Point mutations in a minibinder against an Actinomycetes tetratricopeptide repeat protein

Target: MQTWGIILATIQQALAGRNDSARAALEACWADTAPDDAAMRCVIAHYLADQQDSLEAEIAWDEQALEAFPSIPDDGLAVIGVPSAARFEPSLRLNLGDGYLRAGRIADARTQVDLARAVARELPPDGYGAMIRGGIERLGERISAS

Starting binder: MSEELKREVRIIEKALEDIEEKIRNGEVKDPASKAYATLVLADIKRRKRMVRRVAAEGGKTEEAEKAFEELRKSIREILEKVLS

Structure prediction before any mutation:
């Protein structure tokens, strides 16, 4: 049975940086998570993407996170301190857009930036929100310059 | 990357290590605050790597400095929130 406690402890392990151990632990979390638990799948995939050695795998996990996201109940992330699941979407779009740009998929990257901008108002009015909002705008600038 | 940008990265990395240690040592008592800090800290680290990559590829120095300022602000706010 997967729990948020295990997922969070595993993400905390991953804070040390990219490594095979953190990746394997997050993969185990994914395998132990019910396919219909959208909240847990989204969060695990989101952090698993950052543990990949290849851009293709990074993109694939970021796509999994966005695939799960629409099925998360609005309060489905409240237990982990995110009062509204909608607050999570801008960072998911930013990550995927960045991956697409690095892969040379300019049109796909622009689509994600446009979608991220459309939901940026969901971001909290704090340093985290500013960080993600700034990232979205800088990605948009890089796409326009490419 | 310029020596000034390298120094900024080291300052950010040290601040992140300090917050990580506080979480690991049980200094963040509220479970929801601990969960949130863990998630945001991981996101900050991903943003830091993205900014470093752009800066290393000859990216705009002004944009890198602005991005690092935003990272520092986010780190400071997490630290203040979880230790209050």
């Amino acid at each position: 049975m997967q729990t948020w406690g295990i997922i969070l402890a595993t993400i905390q392990q991953a804070l040390a940086g990219r490594n095979d151990s953190a990746r394997a632990a997050l993969e185990a979390c994914w395998a132990d998570t019910a396919p219909d638990d959208a909240a847990m799948r989204c969060v695990i995939a989101h952090y698993l993407a950052d543990q990949q050695d290849s851009l293709e795998a990074e993109i694939a996990w970021d796509e999994q996170a966005l695939e799960a996201f629409p099925s998360i109940p609005d309060d489905g992330l409240a237990v982990i301190g995110v009062p509204s699941a909608a607050r999570f979407e801008p960072s998911l779009r930013l990550n995927l857009g960045d991956g697409y740009l690095r892969a040379g998929r300019i049109a796909d990257a622009r689509t994600q930036v446009d979608l991220a901008r459309a939901v940026a108002r969901e971001l909290p009015p704090d340093g985290y929100g500013a960080m993600i909002r700034g990232g979205i705008e800088r990605l948009g600038e890089r796409i326009s310059a490419s | 990357m310029s020596e000034e940008l390298k120094r900024e990265v080291r300052i950010i990395e040290k601040a992140l290590e300090d917050i990580e240690e506080k979480i690991r040592n049980g200094e963040v008592k509220d479970p929801a605050s601990k969960a949130y800090a863990t998630l945001v800290l991981a996101d900050i680290k991903r943003r830091k790597r993205m900014v470093r990559r752009v800066a290393a590829e000859g990216g705009k120095t002004e944009e890198a400095e602005k991005a690092f300022e935003e990272l520092r602000k986010s780190i400071r706010e997490i630290l203040e929130k979880v230790l209050s």

The site is mostly helical. It includes a hydrophobic patch (target Leu8, Ile11, Leu15, Tyr47, Ile80), an acidic cluster (Asp50, Glu58, Asp62), and a flank running from Tyr128 and Met131 to Arg138 and Arg142. The 84-residue binder has three helices and starts with helix 2 making most of the contacts.

All structures and outcomes here come from prediction, not measurement. Each mutant is built on the baseline, the best design so far, and compared with it.

1. The Glu20 to Asp mutant is expected to bind about as well as the baseline, which stays. On helix 1, Glu20 rests against target Leu15, while the shorter Asp only grazes it. That contact appears dispensable.

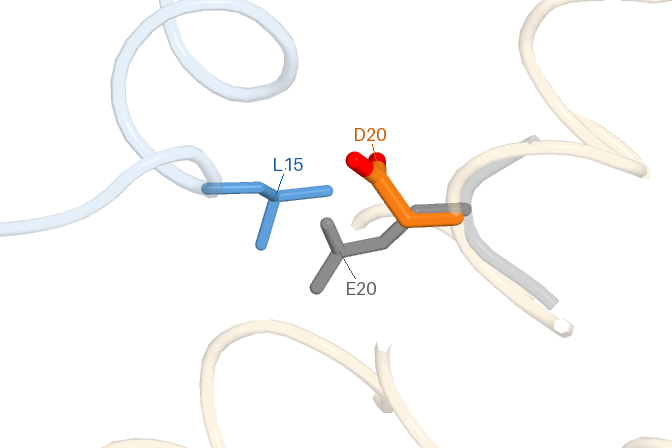
Glu20 to Asp beside target Leu15, with the old side chain gray, the new one orange and target residues blue. Dashes in these pictures mark polar contacts in a single prediction; some don't hold up in repeat predictions, and the text doesn't count them.

2. Glu63 to His with Glu70 to Asn does essentially nothing to predicted binding, and the baseline stands. On helix 3, His63 removes a like-charge approach to target Glu141. Asn70 trades a salt bridge with target Arg138 for a hydrogen bond to the target's Ala130 backbone. The effects may cancel, or both may be small.

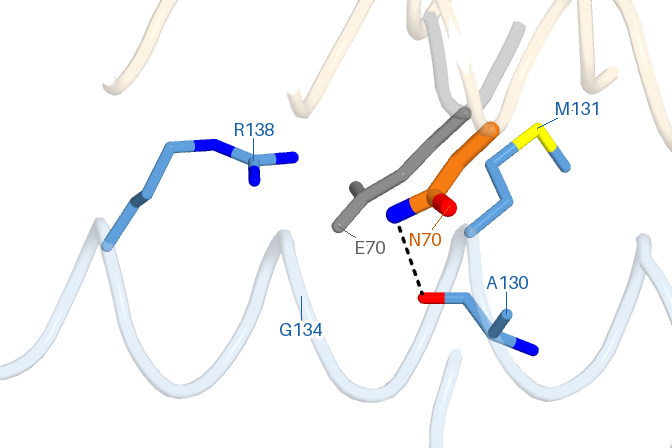
Glu70 to Asn near target Ala130, Met131 and Arg138.

3. Leu39 to Tyr with Arg47 to Asn seems strongly unfavorable to modelled binding and is dropped. On helix 2, Tyr39 leaves target Leu8 and Ile80 for Val82, Phe88 and Tyr128. The short Asn47 still touches target Met131 but loses arginine's packing on Leu94 and hydrogen bond to Asn95. Either change could be responsible.

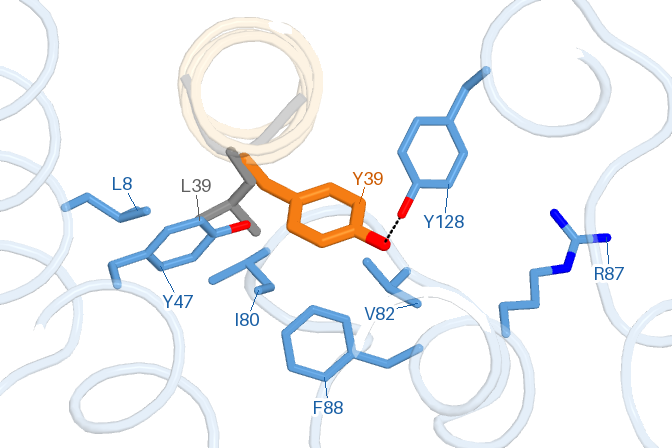
Leu39 to Tyr among target Leu8, Tyr47, Ile80, Phe88 and Tyr128.

4. With Asp18 to Ser, the binder's predicted hold is stronger, and this becomes the baseline. Neither residue makes a steady target contact from helix 1. Binder Glu77 gains packing on target Asp126, but so it did in mutants 1 and 2, so the contacts leave the gain unexplained.

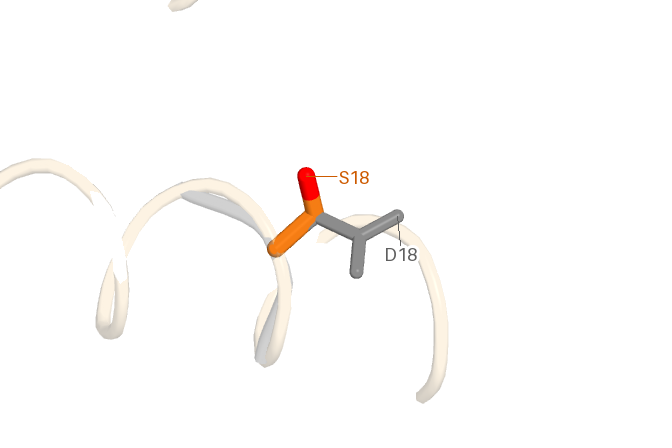
Asp18 to Ser, with no target residue close enough to draw.

5. Bottom line on Leu39 to Phe with Met50 to Asp: much poorer predicted binding, so neither is kept. Phe39 remains in hydrophobic surroundings, losing target Leu8 but adding Val43, Val82 and Phe88. Further along helix 2, Met50 packs on target Asp98, whereas Asp50 sets a negative charge beside it. Repulsion is a plausible cause, though the pair does not isolate it.

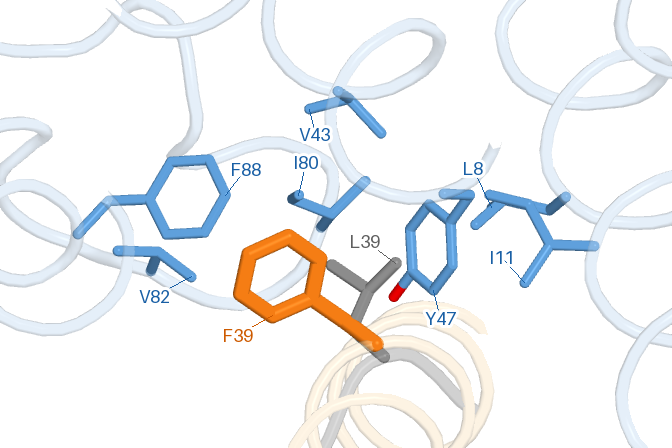
Leu39 to Phe among target Leu8, Val43, Tyr47, Ile80 and Phe88.

6. Glu20 to Leu with Ala35 to Thr behaves in the model as a compromised binder and is set aside. Leu20 still meets target Leu15, and Thr35, early in helix 2, still meets target Leu8 and Ile80. Binder Tyr36 and Asp43 lose packing on target Gly81 and Tyr47 respectively. Branched threonine may sit poorly in the helix, but neither mutation is tested alone.

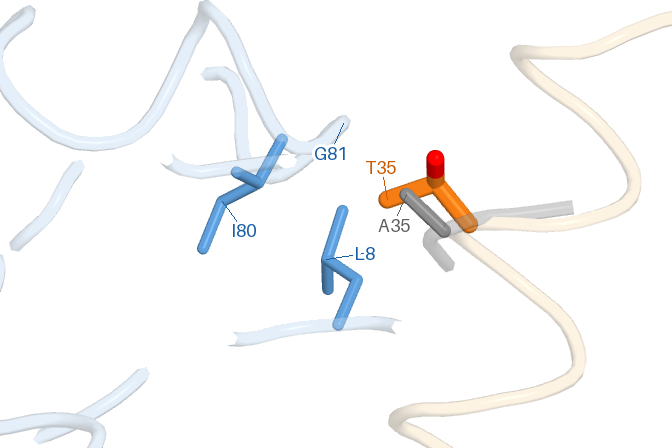
Ala35 to Thr near target Leu8, Ile80 and Gly81.

7. The mutant with Arg46 to Asn and Glu57 to Asp is predicted to bind far less tightly and is discarded. From helix 2, Arg46 forms salt bridges with target Asp50, Glu58 and Asp62. Neutral Asn loses all three, though it hydrogen-bonds to target Asn95. Position 57 has no steady contact either way, so the lost charge is the likelier cause.

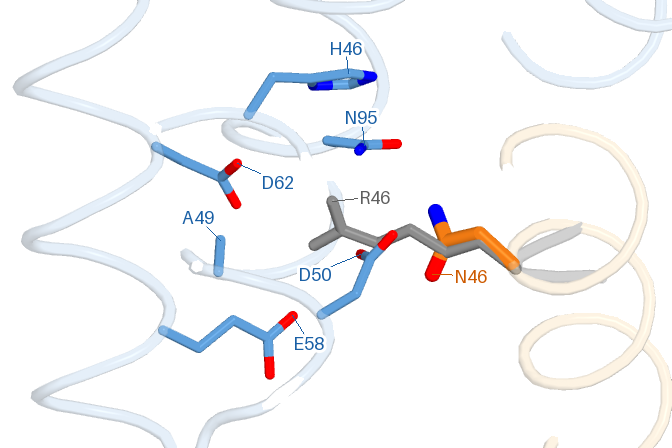
Arg46 to Asn facing target Asp50, Glu58, Asp62 and Asn95.

8. Ala42 to Gln reduces predicted binding, leaving the baseline in place. This helix 2 alanine packs on target Tyr47. Gln adds contact with target Leu15 but makes no hydrogen bond, so its amide may be going unpaired against a hydrophobic surface.

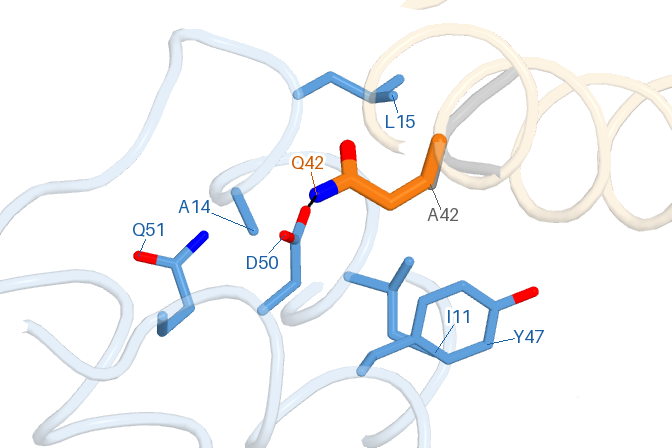
Ala42 to Gln near target Leu15, Tyr47 and Asp50.

9. Ala35 to Asp with Val54 to Asp seems favorable to modelled binding, and both enter the baseline. Asp35 keeps the packing on target Leu8 and Ile80. Late in helix 2, Val54 simply packs on target Arg142, while Asp54 adds salt bridges to it and Arg138. Complementary charge is a reasonable explanation, although Asp35 may contribute.

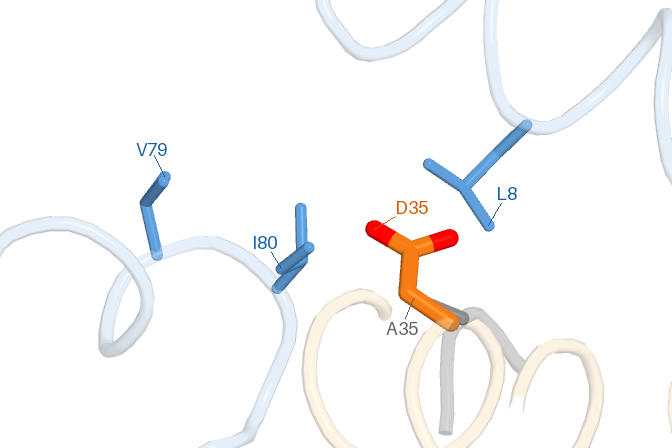
Ala35 to Asp beside target Leu8, Val79 and Ile80.

10. With Glu4 to Ala and Leu83 to Arg, the predicted hold is essentially unchanged, and neither is adopted. Position 4 loses its packing on target Arg138, and position 83 its packing on target Gln12. These contacts, near the two ends of the binder, look peripheral.

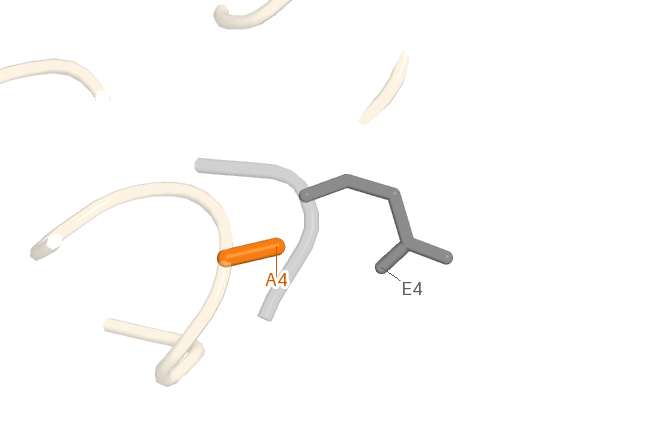
Glu4 to Ala, with the old binder laid onto the new pose and no target residue close enough to draw.

11. Bottom line on Arg53 to Tyr: predicted binding is unaffected, and Arg stays. On helix 2, Tyr keeps the packing on target Arg102, shedding both the like-charge approach to it and a salt bridge with target Glu58. Binder Arg49 picks up that bridge, which may compensate.

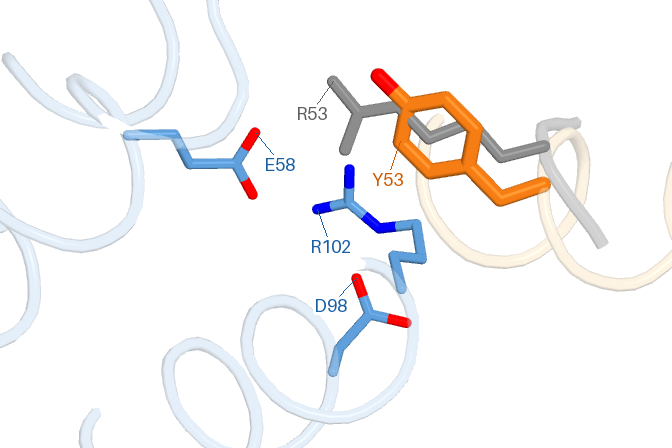
Arg53 to Tyr near target Glu58, Asp98 and Arg102.

12. Ile44 to Val behaves as a weaker binder in the model and is not kept. Both residues pack on target Met131 from helix 2. Valine is one carbon smaller and presumably fills the space less well.

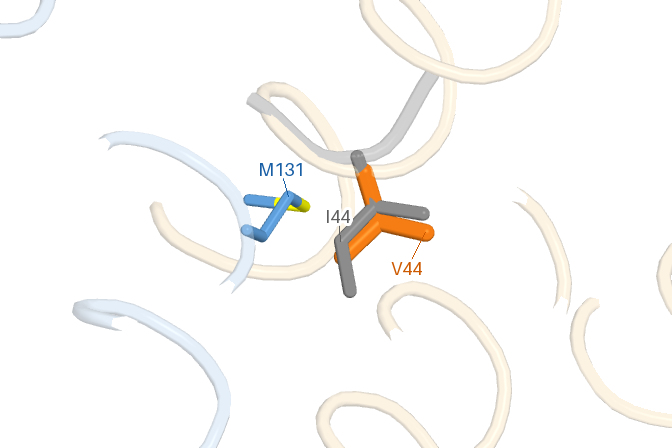
Ile44 to Val against target Met131.

13. The Leu39 to Phe mutant is expected to bind as well as the baseline, which is retained. Phe keeps the backbone hydrogen bond to target Tyr47 but shifts its packing from Leu8, Tyr47 and Ile80 to Phe88 and Tyr128. This tolerance points to Met50 to Asp as the problem in mutant 5, though the baseline has since changed.

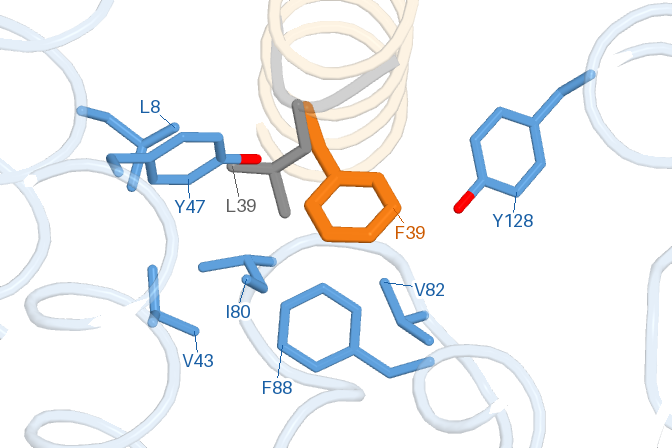
Leu39 to Phe among target Leu8, Tyr47, Ile80, Phe88 and Tyr128.

14. Thr38 to Ile with Ala42 to Gln improves predicted binding and gives a new baseline. On helix 2, Ile38 gives up a hydrogen bond to target Gln12 but offers more hydrophobic surface to Leu8 and Ile11. Gln42 packs on target Ile11 and Tyr47 and, unlike in mutant 8, hydrogen-bonds to target Asp50. Its value may depend on finding that partner, but Ile38 could equally carry the gain.

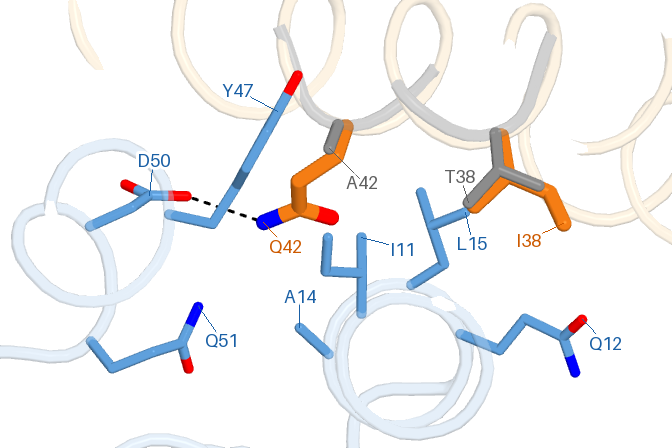
Thr38 to Ile and Ala42 to Gln near target Ile11, Gln12, Tyr47 and Asp50.

15. Ile38 to Ser with Asp43 to Phe seems unfavorable to modelled binding and is dropped. Ser38 hydrogen-bonds to target Gln12 but no longer reaches Leu8 or Ile11. In mid helix 2, Phe43 finds packing but cannot replace Asp43's hydrogen bonds to target His46, Tyr47 and Tyr128. Both losses may matter.

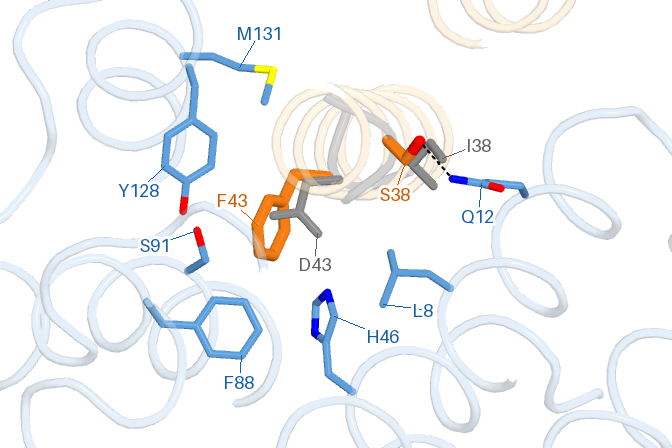
Asp43 to Phe and Ile38 to Ser near target Leu8, Gln12, His46, Phe88 and Tyr128.

16. With Glu8 to Leu, the predicted hold is weaker, so Glu stays. On helix 1, Glu8 forms a salt bridge with target Arg138, while Leu makes no steady contact. The pose shifts, binder Glu4 loses its own bridge to that arginine, and binder Ile11 and Ala15 leave target Met131. Glu8 appears to anchor this helix.

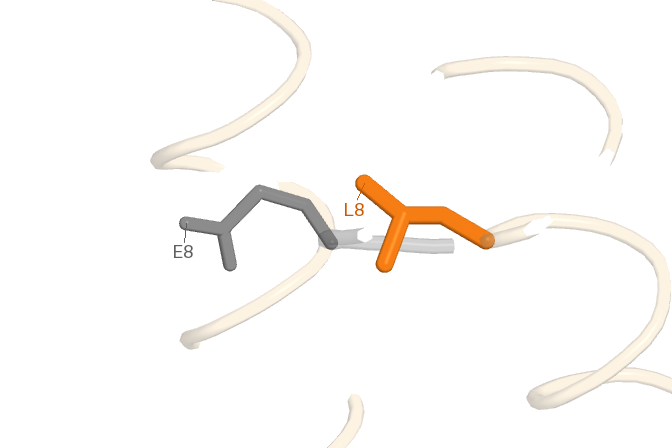
Glu8 to Leu, with the old binder laid onto the new pose and no target residue close enough to draw.

17. Bottom line on Lys45 to Tyr with Asp54 to Gln: no real change in predicted binding, and the baseline stands. On helix 2, Tyr45 loses lysine's hydrogen bond to the target's Ala14 backbone and only brushes the surface. Gln54 replaces two salt bridges with a hydrogen bond to target Arg138 and still packs on Arg142. A neutral polar group may be enough here.

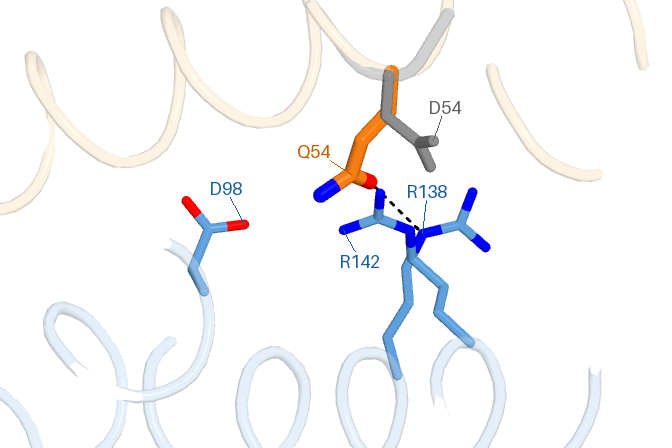
Asp54 to Gln near target Asp98, Arg138 and Arg142.

18. Lys14 to Leu behaves in the model like the baseline and is not adopted. Both side chains only skim target Gly127 from helix 1, leaving little for the swap to change.

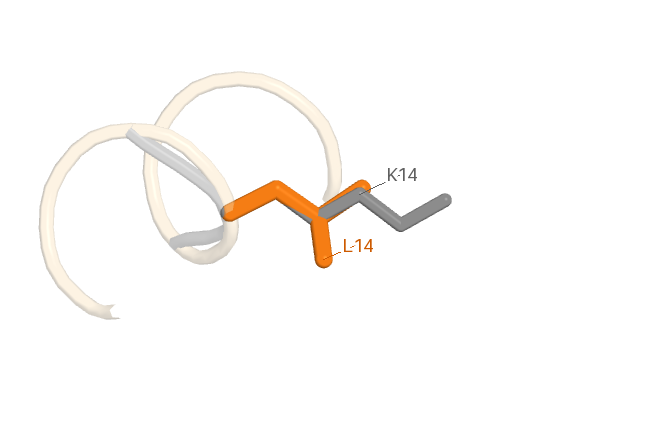
Lys14 to Leu, with no target residue close enough to draw.

19. The Glu4 to Ser mutant is predicted to bind as well as the baseline, which stays. Ser loses the salt bridge from helix 1 to target Arg138. Binder Glu8 and Asp54 also pair with that arginine, which may make Glu4 redundant.

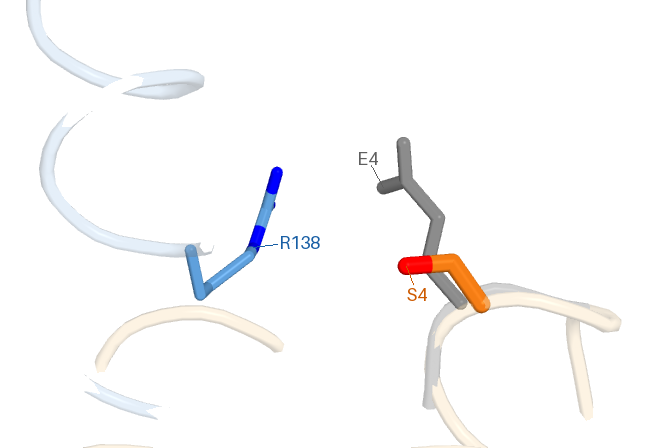
Glu4 to Ser beside target Arg138.

The best design is mutant 14, carrying Asp18 to Ser, Ala35 to Asp, Thr38 to Ile, Ala42 to Gln and Val54 to Asp. Its modelled interface is confident, and it is predicted to bind far better than the start. In this model, Ser18 hydrogen-bonds to the target's Gly127 backbone.

Final binder: MSEELKREVRIIEKALESIEEKIRNGEVKDPASKDYAILVLQDIKRRKRMVRRDAAEGGKTEEAEKAFEELRKSIREILEKVLS

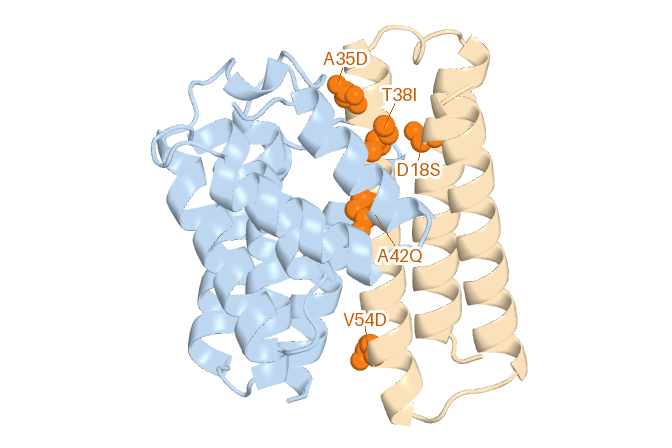
The final complex, with the target pale blue, the binder pale orange and side chains that differ from the start as orange spheres.

The predictions favor an interface carried by binder helix 2. They favor hydrophobic side chains at 38 and 39 for the patch around target Leu8 and Tyr47, with Leu or Phe serving at 39, and Ile over Val at 44 against target Met131. Among these sit polar contacts: Asp43 to target His46, Tyr47 and Tyr128, and Gln42, favored only alongside Ile38 and with its bond to target Asp50.

Charge should complement the target, with binder Arg46 facing the acidic cluster, Glu8 facing target Arg138, and Asp or Gln at 54 beside target Arg138 and Arg142. Ser is preferred to Asp at 18, while positions 4, 14, 53 and 83 tolerate the changes tried. The predictions argue against removing the charge at 8 and, on evidence from paired mutations, against shortening Arg46 or Arg47, putting Phe at 43 or Ser at 38, and placing an acid at binder position 50 next to target Asp98.